Side-chain changes in a minibinder against an RNA polymerase alpha C-terminal domain protein

The target was a Bacteroidota protein containing an RNA polymerase alpha subunit C-terminal domain.

Target sequence, possibly a single domain of the protein: MIMNKQAQTHPIATLETTVEFREACRKHGFETFEELLEIQSEDLTGKYCFSMHNLMEFVEIARKLGLEDEIKEGDWW

Its site was mostly helical, with a hydrophobic patch bordered by charged side chains, many of them acidic.

Starting 74-residue minibinder: QIYENLSPEQKALIREFIDFMEEAFRKGLVSDLLIRLLKRSFEKKFKEAGIPEYVFESVGYLIDKLLEEYLKAQ

A model of the two together, with the target as the first chain:
Amino acid sequence: MIMNKQAQTHPIATLETTVEFREACRKHGFETFEELLEIQSEDLTGKYCFSMHNLMEFVEIARKLGLEDEIKEGDWW
Amino acid sequence: QIYENLSPEQKALIREFIDFMEEAFRKGLVSDLLIRLLKRSFEKKFKEAGIPEYVFESVGYLIDKLLEEYLKAQ
Repeated sequence: MIMNKQAQTHPIATLETTVEFREACRKHGFETFEELLEIQSEDLTGKYCFSMHNLMEFVEIARKLGLEDEIKEGDWW
Repeated sequence: QIYENLSPEQKALIREFIDFMEEAFRKGLVSDLLIRLLKRSFEKKFKEAGIPEYVFESVGYLIDKLLEEYLKAQ
């Protein structure tokens, strides 16, 4: 087995977030922060209608959790 | 100056971009990643709004200068 990373998920309900961020996640059925990390940031603001404030909060939360490096920027830089 | 011929809607979008960047600086959230994400998102919005590419490049240059000044102050 070559997997040696933390296998921890972060339920969005347990995170300290704005109401707007929580509602944006609920609207599309996102329950864990890791689900957001799997989505290209371009799609968060596009397909999933995250506001730019939601995007900034997403990055802020990722940084607090030490997961900023796992954010996917998009198909093409 | 370089924005003189832009519509009110185009000017408002440019102001919005600058305001978000200023907010990111104020919150200490500035990183290369956040700057790239915001620039990419607003580049698409500028293009859809019909803002000439040189205007976006000029605004992007100002943001880069602000980032440079912010990092020097850290």

On the binder's helix 1, F20 lay against target M52, H53 and M56. In the following loop, L29 met target E60 and S31 hydrogen-bonded to target R63 and E68. On helix 2, L34 rested on target V59, while R36 and K40's precursor, R40, formed salt bridges with target E73. All structures and binding outcomes here were computed, not measured.

1. With R40K and E43Q in helix 2, the modelled interaction got stronger, and this variant replaced the start as the baseline. Lysine kept the salt bridge to target E73, gave up arginine's hydrogen bond to that residue's backbone, and settled against target W76, as did binder L37 and S41. Position 43 had no lasting contact either way, though removing its negative charge may have suited the acidic surroundings.

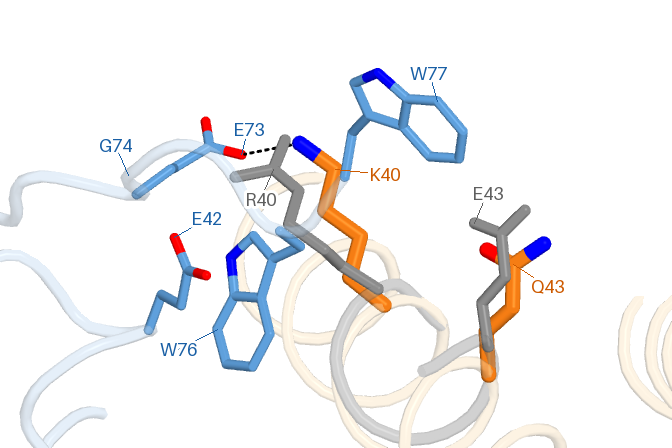
R40K and E43Q near target E42, E73, G74, W76 and W77, with old side chains gray, new ones orange and target residues blue. Each close-up shows one of several predicted models, with close polar atoms joined by dashes; a bond that most other predictions lack is treated as absent in the text.

2. The helix 2 mutations L34Q, R36T, L38M and K40E sent computed binding sharply down. The binder could not be placed reliably, so its new contacts were unknown. In the baseline, R36 and K40 both paired with target E73, and L34 covered target M56 and V59. Removing one positive charge, reversing another and putting an amide on hydrophobic surface could all have contributed.

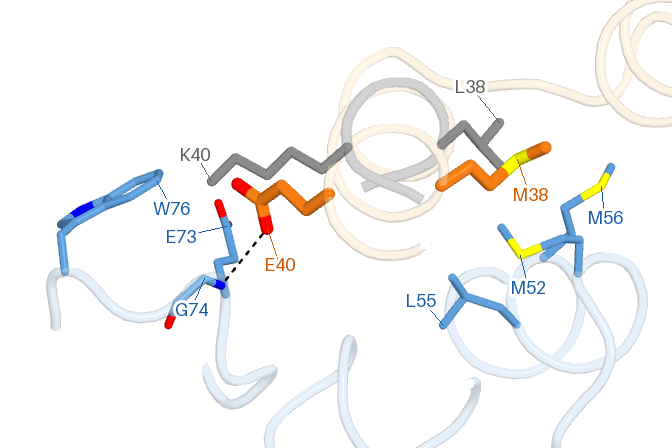
K40E and L38M, with target M52, L55, M56, E73 and W76.

3. R36H and K47L, also in helix 2, were predicted to destabilize the complex. Histidine, shorter than arginine and mostly neutral, made a hydrogen bond to target E73 in place of a salt bridge, and binder K40 lost its bridge too. L47 only grazed target W77, where lysine had made no lasting contact. Poorer charge pairing was a plausible cause.

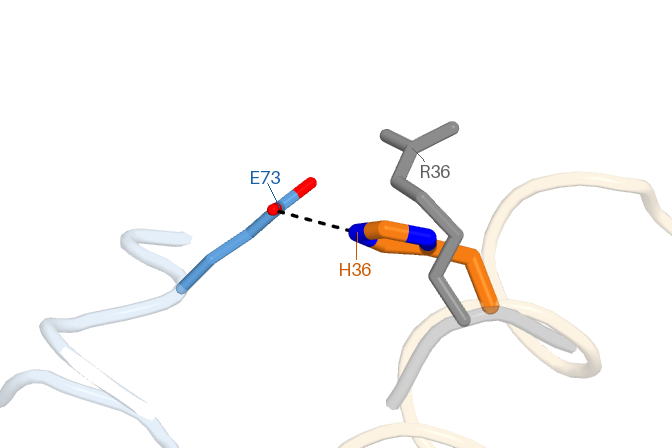
R36H beside target E73.

4. Combining S31V in the loop with L37K in helix 2 made the modelled interaction much weaker. No dependable bound structure emerged. Valine's side chain could not supply serine's hydrogen bond to target E68, and lysine brought a charge to where leucine had nestled among target S41, L55, E73 and W76. Either might have been costly.

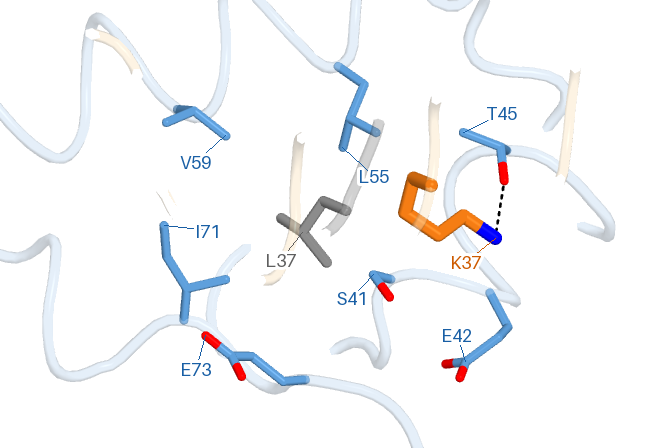
L37K among target S41, T45, L55, V59, I71 and E73.

5. L34A alone, in helix 2, raised computed binding greatly and entered the baseline. Leucine had pressed against target M56 and V59, whereas alanine just brushed target V59 and E68. Binder A24 and K27 now reached target M56, and the K27 backbone hydrogen-bonded to target R63, although binder K40 lost its salt bridge. The smaller side chain seemed to let helix 1 sit closer, suggesting that a residue can make contacts and still be in the way.

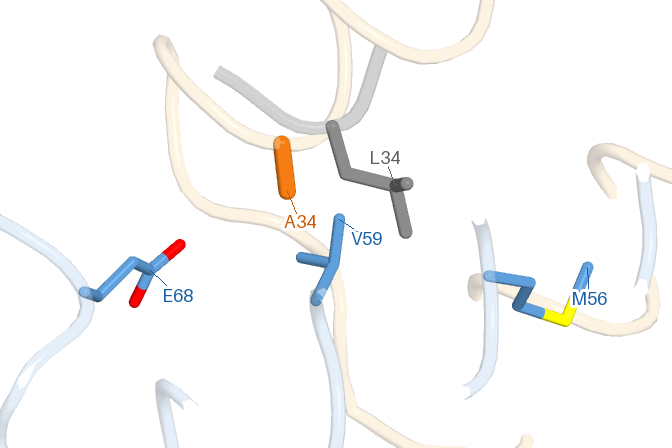
L34A with target M56, V59 and E68.

6. L29K in the loop and E69A in helix 3 were predicted to destabilize the complex severely. Leucine had lain against target V59 and E60, but lysine hardly reached E60 despite its opposite charge. Binder E23 also lost hold of target H53 and M56. Position 69 had no steady contact before or after, making the loop mutation the likelier cause.

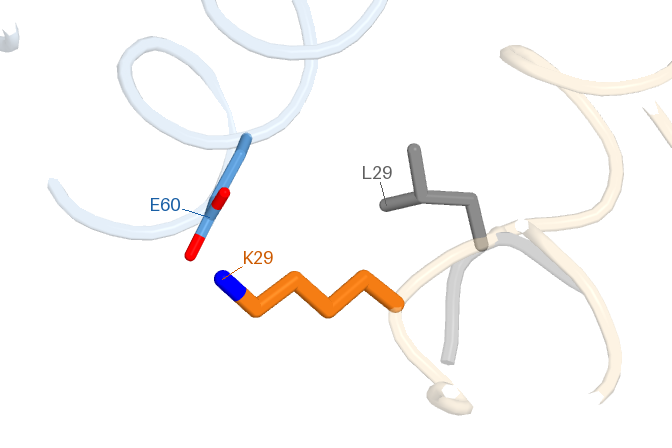
L29K near target E60, with the old binder overlaid on the new pose.

7. A variant carrying L33Y, L37Q, K40T and F42W along helix 2 lowered computed binding. Position 33 traded target I71 for E68 and D69, while W42 stayed on target M52. Q37 and T40 only skimmed the surface, where leucine had engaged target S41, E73 and W76, and lysine target W76 and W77. The larger rings apparently did not make up for this looser fit.

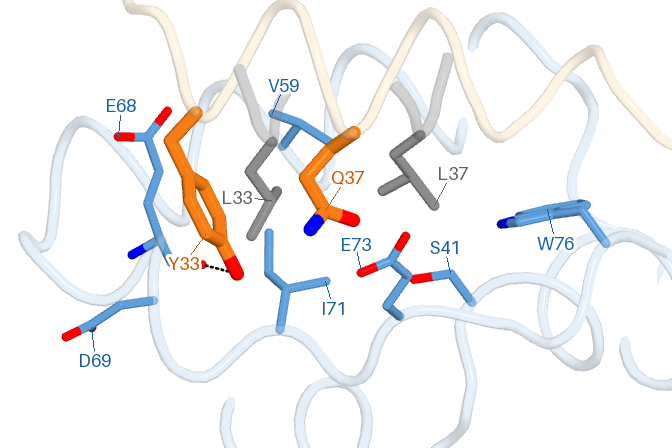
L37Q and L33Y, with target S41, E68, D69, I71, E73 and W76.

8. Together, S31H in the loop, F42Y and K44R in helix 2, and E53K in helix 3 were predicted to stabilize the complex, and all were carried forward. H31 kept the hydrogen bond to target E68 and also leaned on target R63, while Y42 remained on target M52. Previously unengaged positions joined in: R44 formed a salt bridge with target D43 and a hydrogen bond to the target E42 backbone, and K53 lay against target W77 and bonded to its backbone. The wider interface probably helped, though no single mutation could be credited.

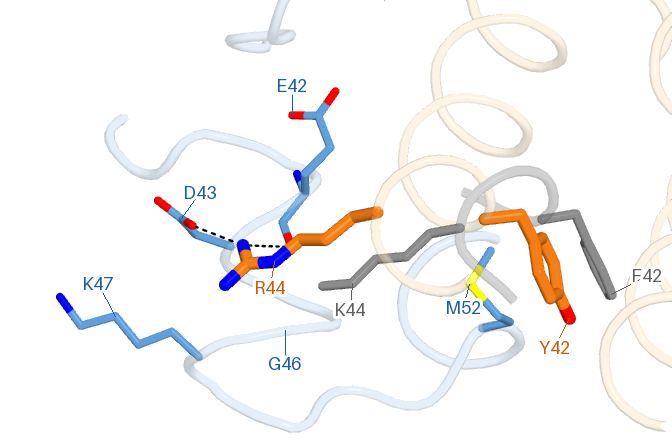
K44R and F42Y, with target E42, D43, G46, K47 and M52.

9. After F20Y in helix 1 and Y42I in helix 2, the modelled interaction was far weaker. Y20 still touched target M52, H53 and M56, and I42 still touched target M52. Other contacts shifted in both directions and did not explain so large a drop. Burying a hydroxyl or losing a flat ring beside methionine might have mattered.

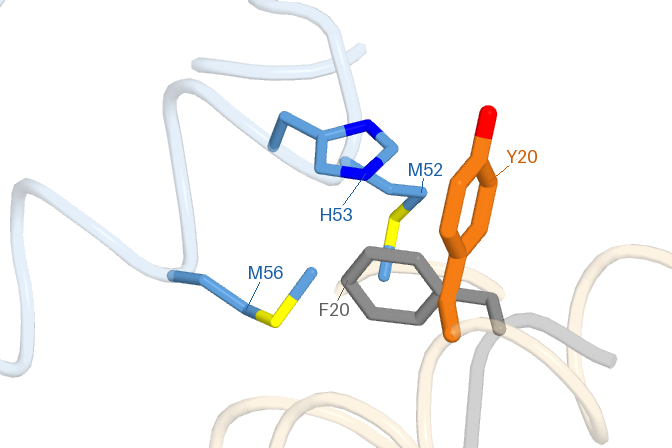
F20Y beside target M52, H53 and M56.

10. E23L, H31E, K47W and K53V, spread over all three helices and the loop, brought computed binding down. L23 exchanged a hydrogen bond to target H53 for contact with target M56. E31 gained a salt bridge to target R63 but lost the bond to target E68. Both lysines had rested on target W77 in the baseline, and neither replacement did. These losses seemingly outweighed the new charge pairing.

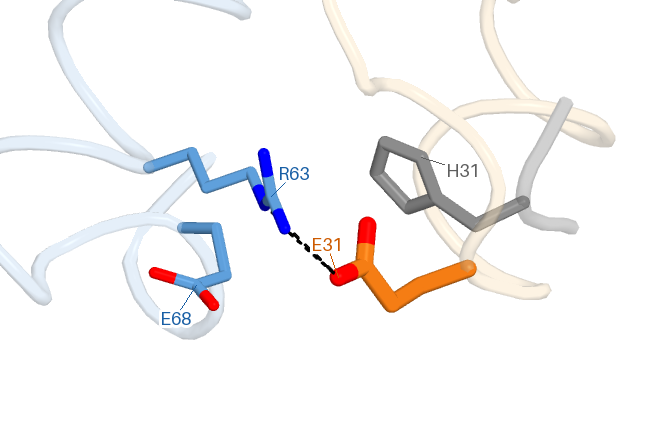
H31E with target R63 and E68.

11. L29V in the loop, with R36T, K40R and Y42F in helix 2, was predicted to destabilize the complex greatly. The binder's placement became too uncertain to read contacts. Baseline L29 had touched target M56 and E60, and both R36 and K40 had engaged target E73 and W76. Since R40 and F42 had been accommodated in the starting design, the shortened side chains at 29 and 36 were the stronger suspects.

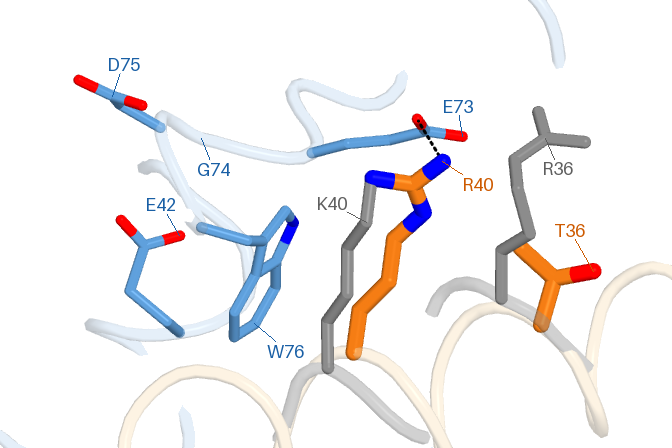
K40R and R36T, with target E42, E73, G74, D75 and W76.

12. On its own, R36K in helix 2 weakened the modelled interaction. Lysine preserved the salt bridge to target E73 but lost arginine's contact with target W76, and binder H31 no longer bonded to target E68. Charge alone thus appeared insufficient here, perhaps because arginine's flat guanidinium group fitted better against tryptophan.

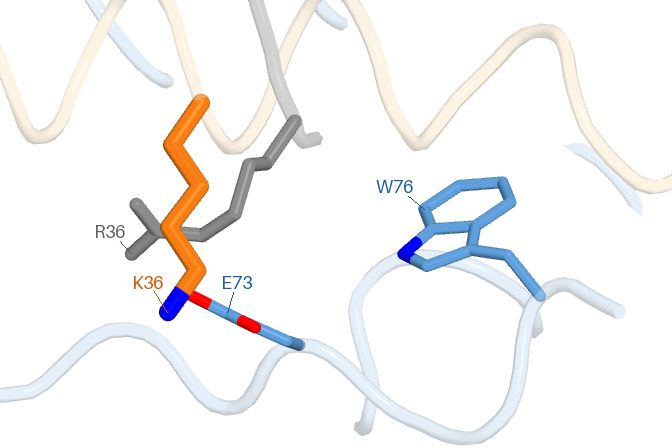
R36K beside target E73 and W76.

13. With K47N in helix 2 and K53L in helix 3, computed binding fell. Neither new side chain held onto target W77, which both lysines had touched, and the hydrogen bond from binder K53 to its backbone disappeared. As in variant 10, lysine's long, flexible chain and charged tip seemed better suited to this end of the target.

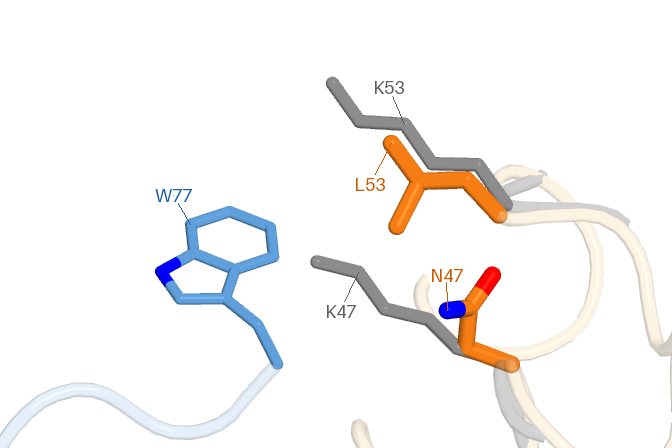
K53L and K47N near target W77, with the old binder overlaid on the new pose.

14. F20I in helix 1 and L37T in helix 2 strengthened the modelled interaction, and both joined the baseline. I20 kept target M52 and M56 but left target H53. Position 37 moved from target I71 and E73 to the hydrophobic target residues L55 and V59. Binder E23 and L38 gained contact with target M56, and K40 switched its salt bridge from target E73 to E42. Smaller side chains may again have allowed closer seating, though the two mutations were not tested apart.

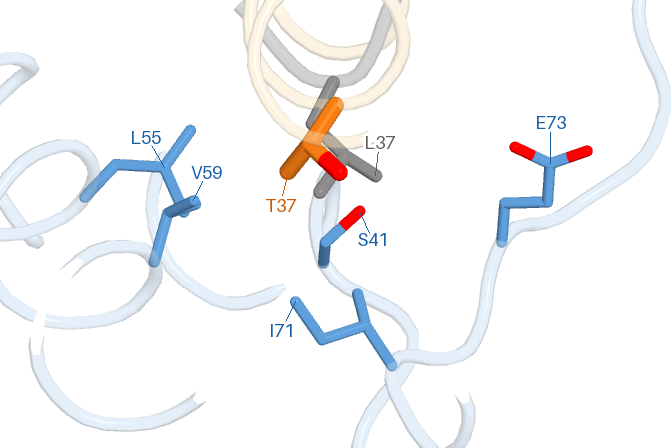
L37T among target S41, L55, V59, I71 and E73.

15. The loop mutation H31T left computed binding essentially unchanged, so the baseline kept histidine. Threonine retained the hydrogen bond to target E68 but not histidine's contacts with target R63. Binder G28 and L29 engaged that arginine instead, which may have compensated.

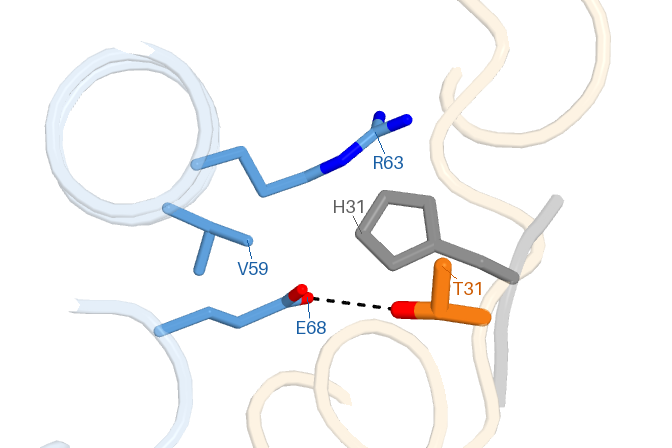
H31T with target V59, R63 and E68.

16. L29K, this time alone, made the modelled interaction far weaker. Leucine had spanned target M56 and E60 from the loop, while lysine touched only E60 and formed no salt bridge. Binder I20 and E23 lost target M56 as well. This supported the reading of variant 6, that leucine helped hold the loop and helix 1 on the hydrophobic patch.

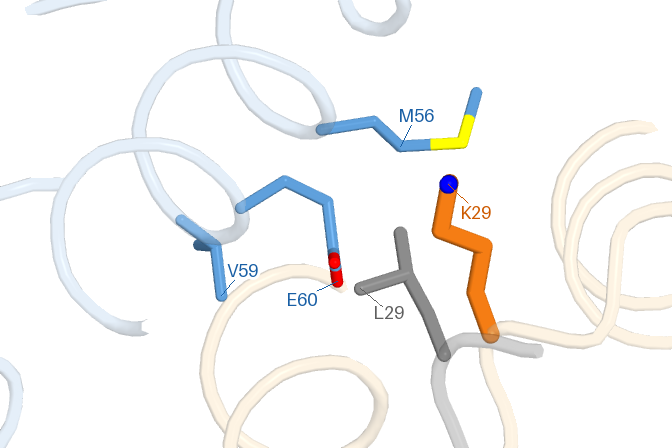
L29K beside target M56, V59 and E60.

The best design was variant 14, whose predicted binding was far stronger than the start's, with a confidently modelled interface. It carried F20I, S31H, L34A, L37T, R40K, F42Y, E43Q, K44R and E53K.

Final sequence: QIYENLSPEQKALIREFIDIMEEAFRKGLVHDLAIRTLKKSYQRKFKEAGIPKYVFESVGYLIDKLLEEYLKAQ

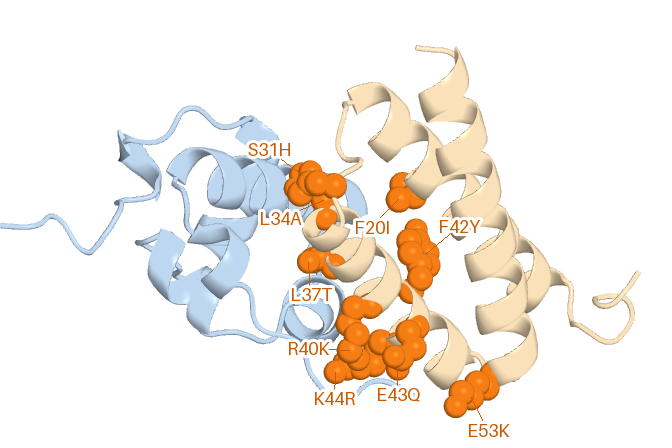
The final complex, with the target pale blue, the binder pale orange and side chains that differ from the start as orange spheres.

Against this target, the predictions favored a snug cover over target M52, L55, M56 and V59, supplied by binder I20, L29, T37, L38 and Y42. Single mutations gave the clearest guidance: leucine at 29, a small residue at 34, and arginine at 36 to meet both target E73 and W76. Evidence from combined mutations favored long, positive side chains at 40 and 44, facing target E42 and D43, and lysines at 47 and 53, beside target W77. Hydrogen-bonding side chains at 23 and 31 matched target H53 and E68, with histidine and threonine about equal at 31. The predictions argued against lysine at 29 and shorter replacements for R36, and less certainly against lysine or glutamine at 37, an acid at 40, and pairing tyrosine at 20 with isoleucine at 42.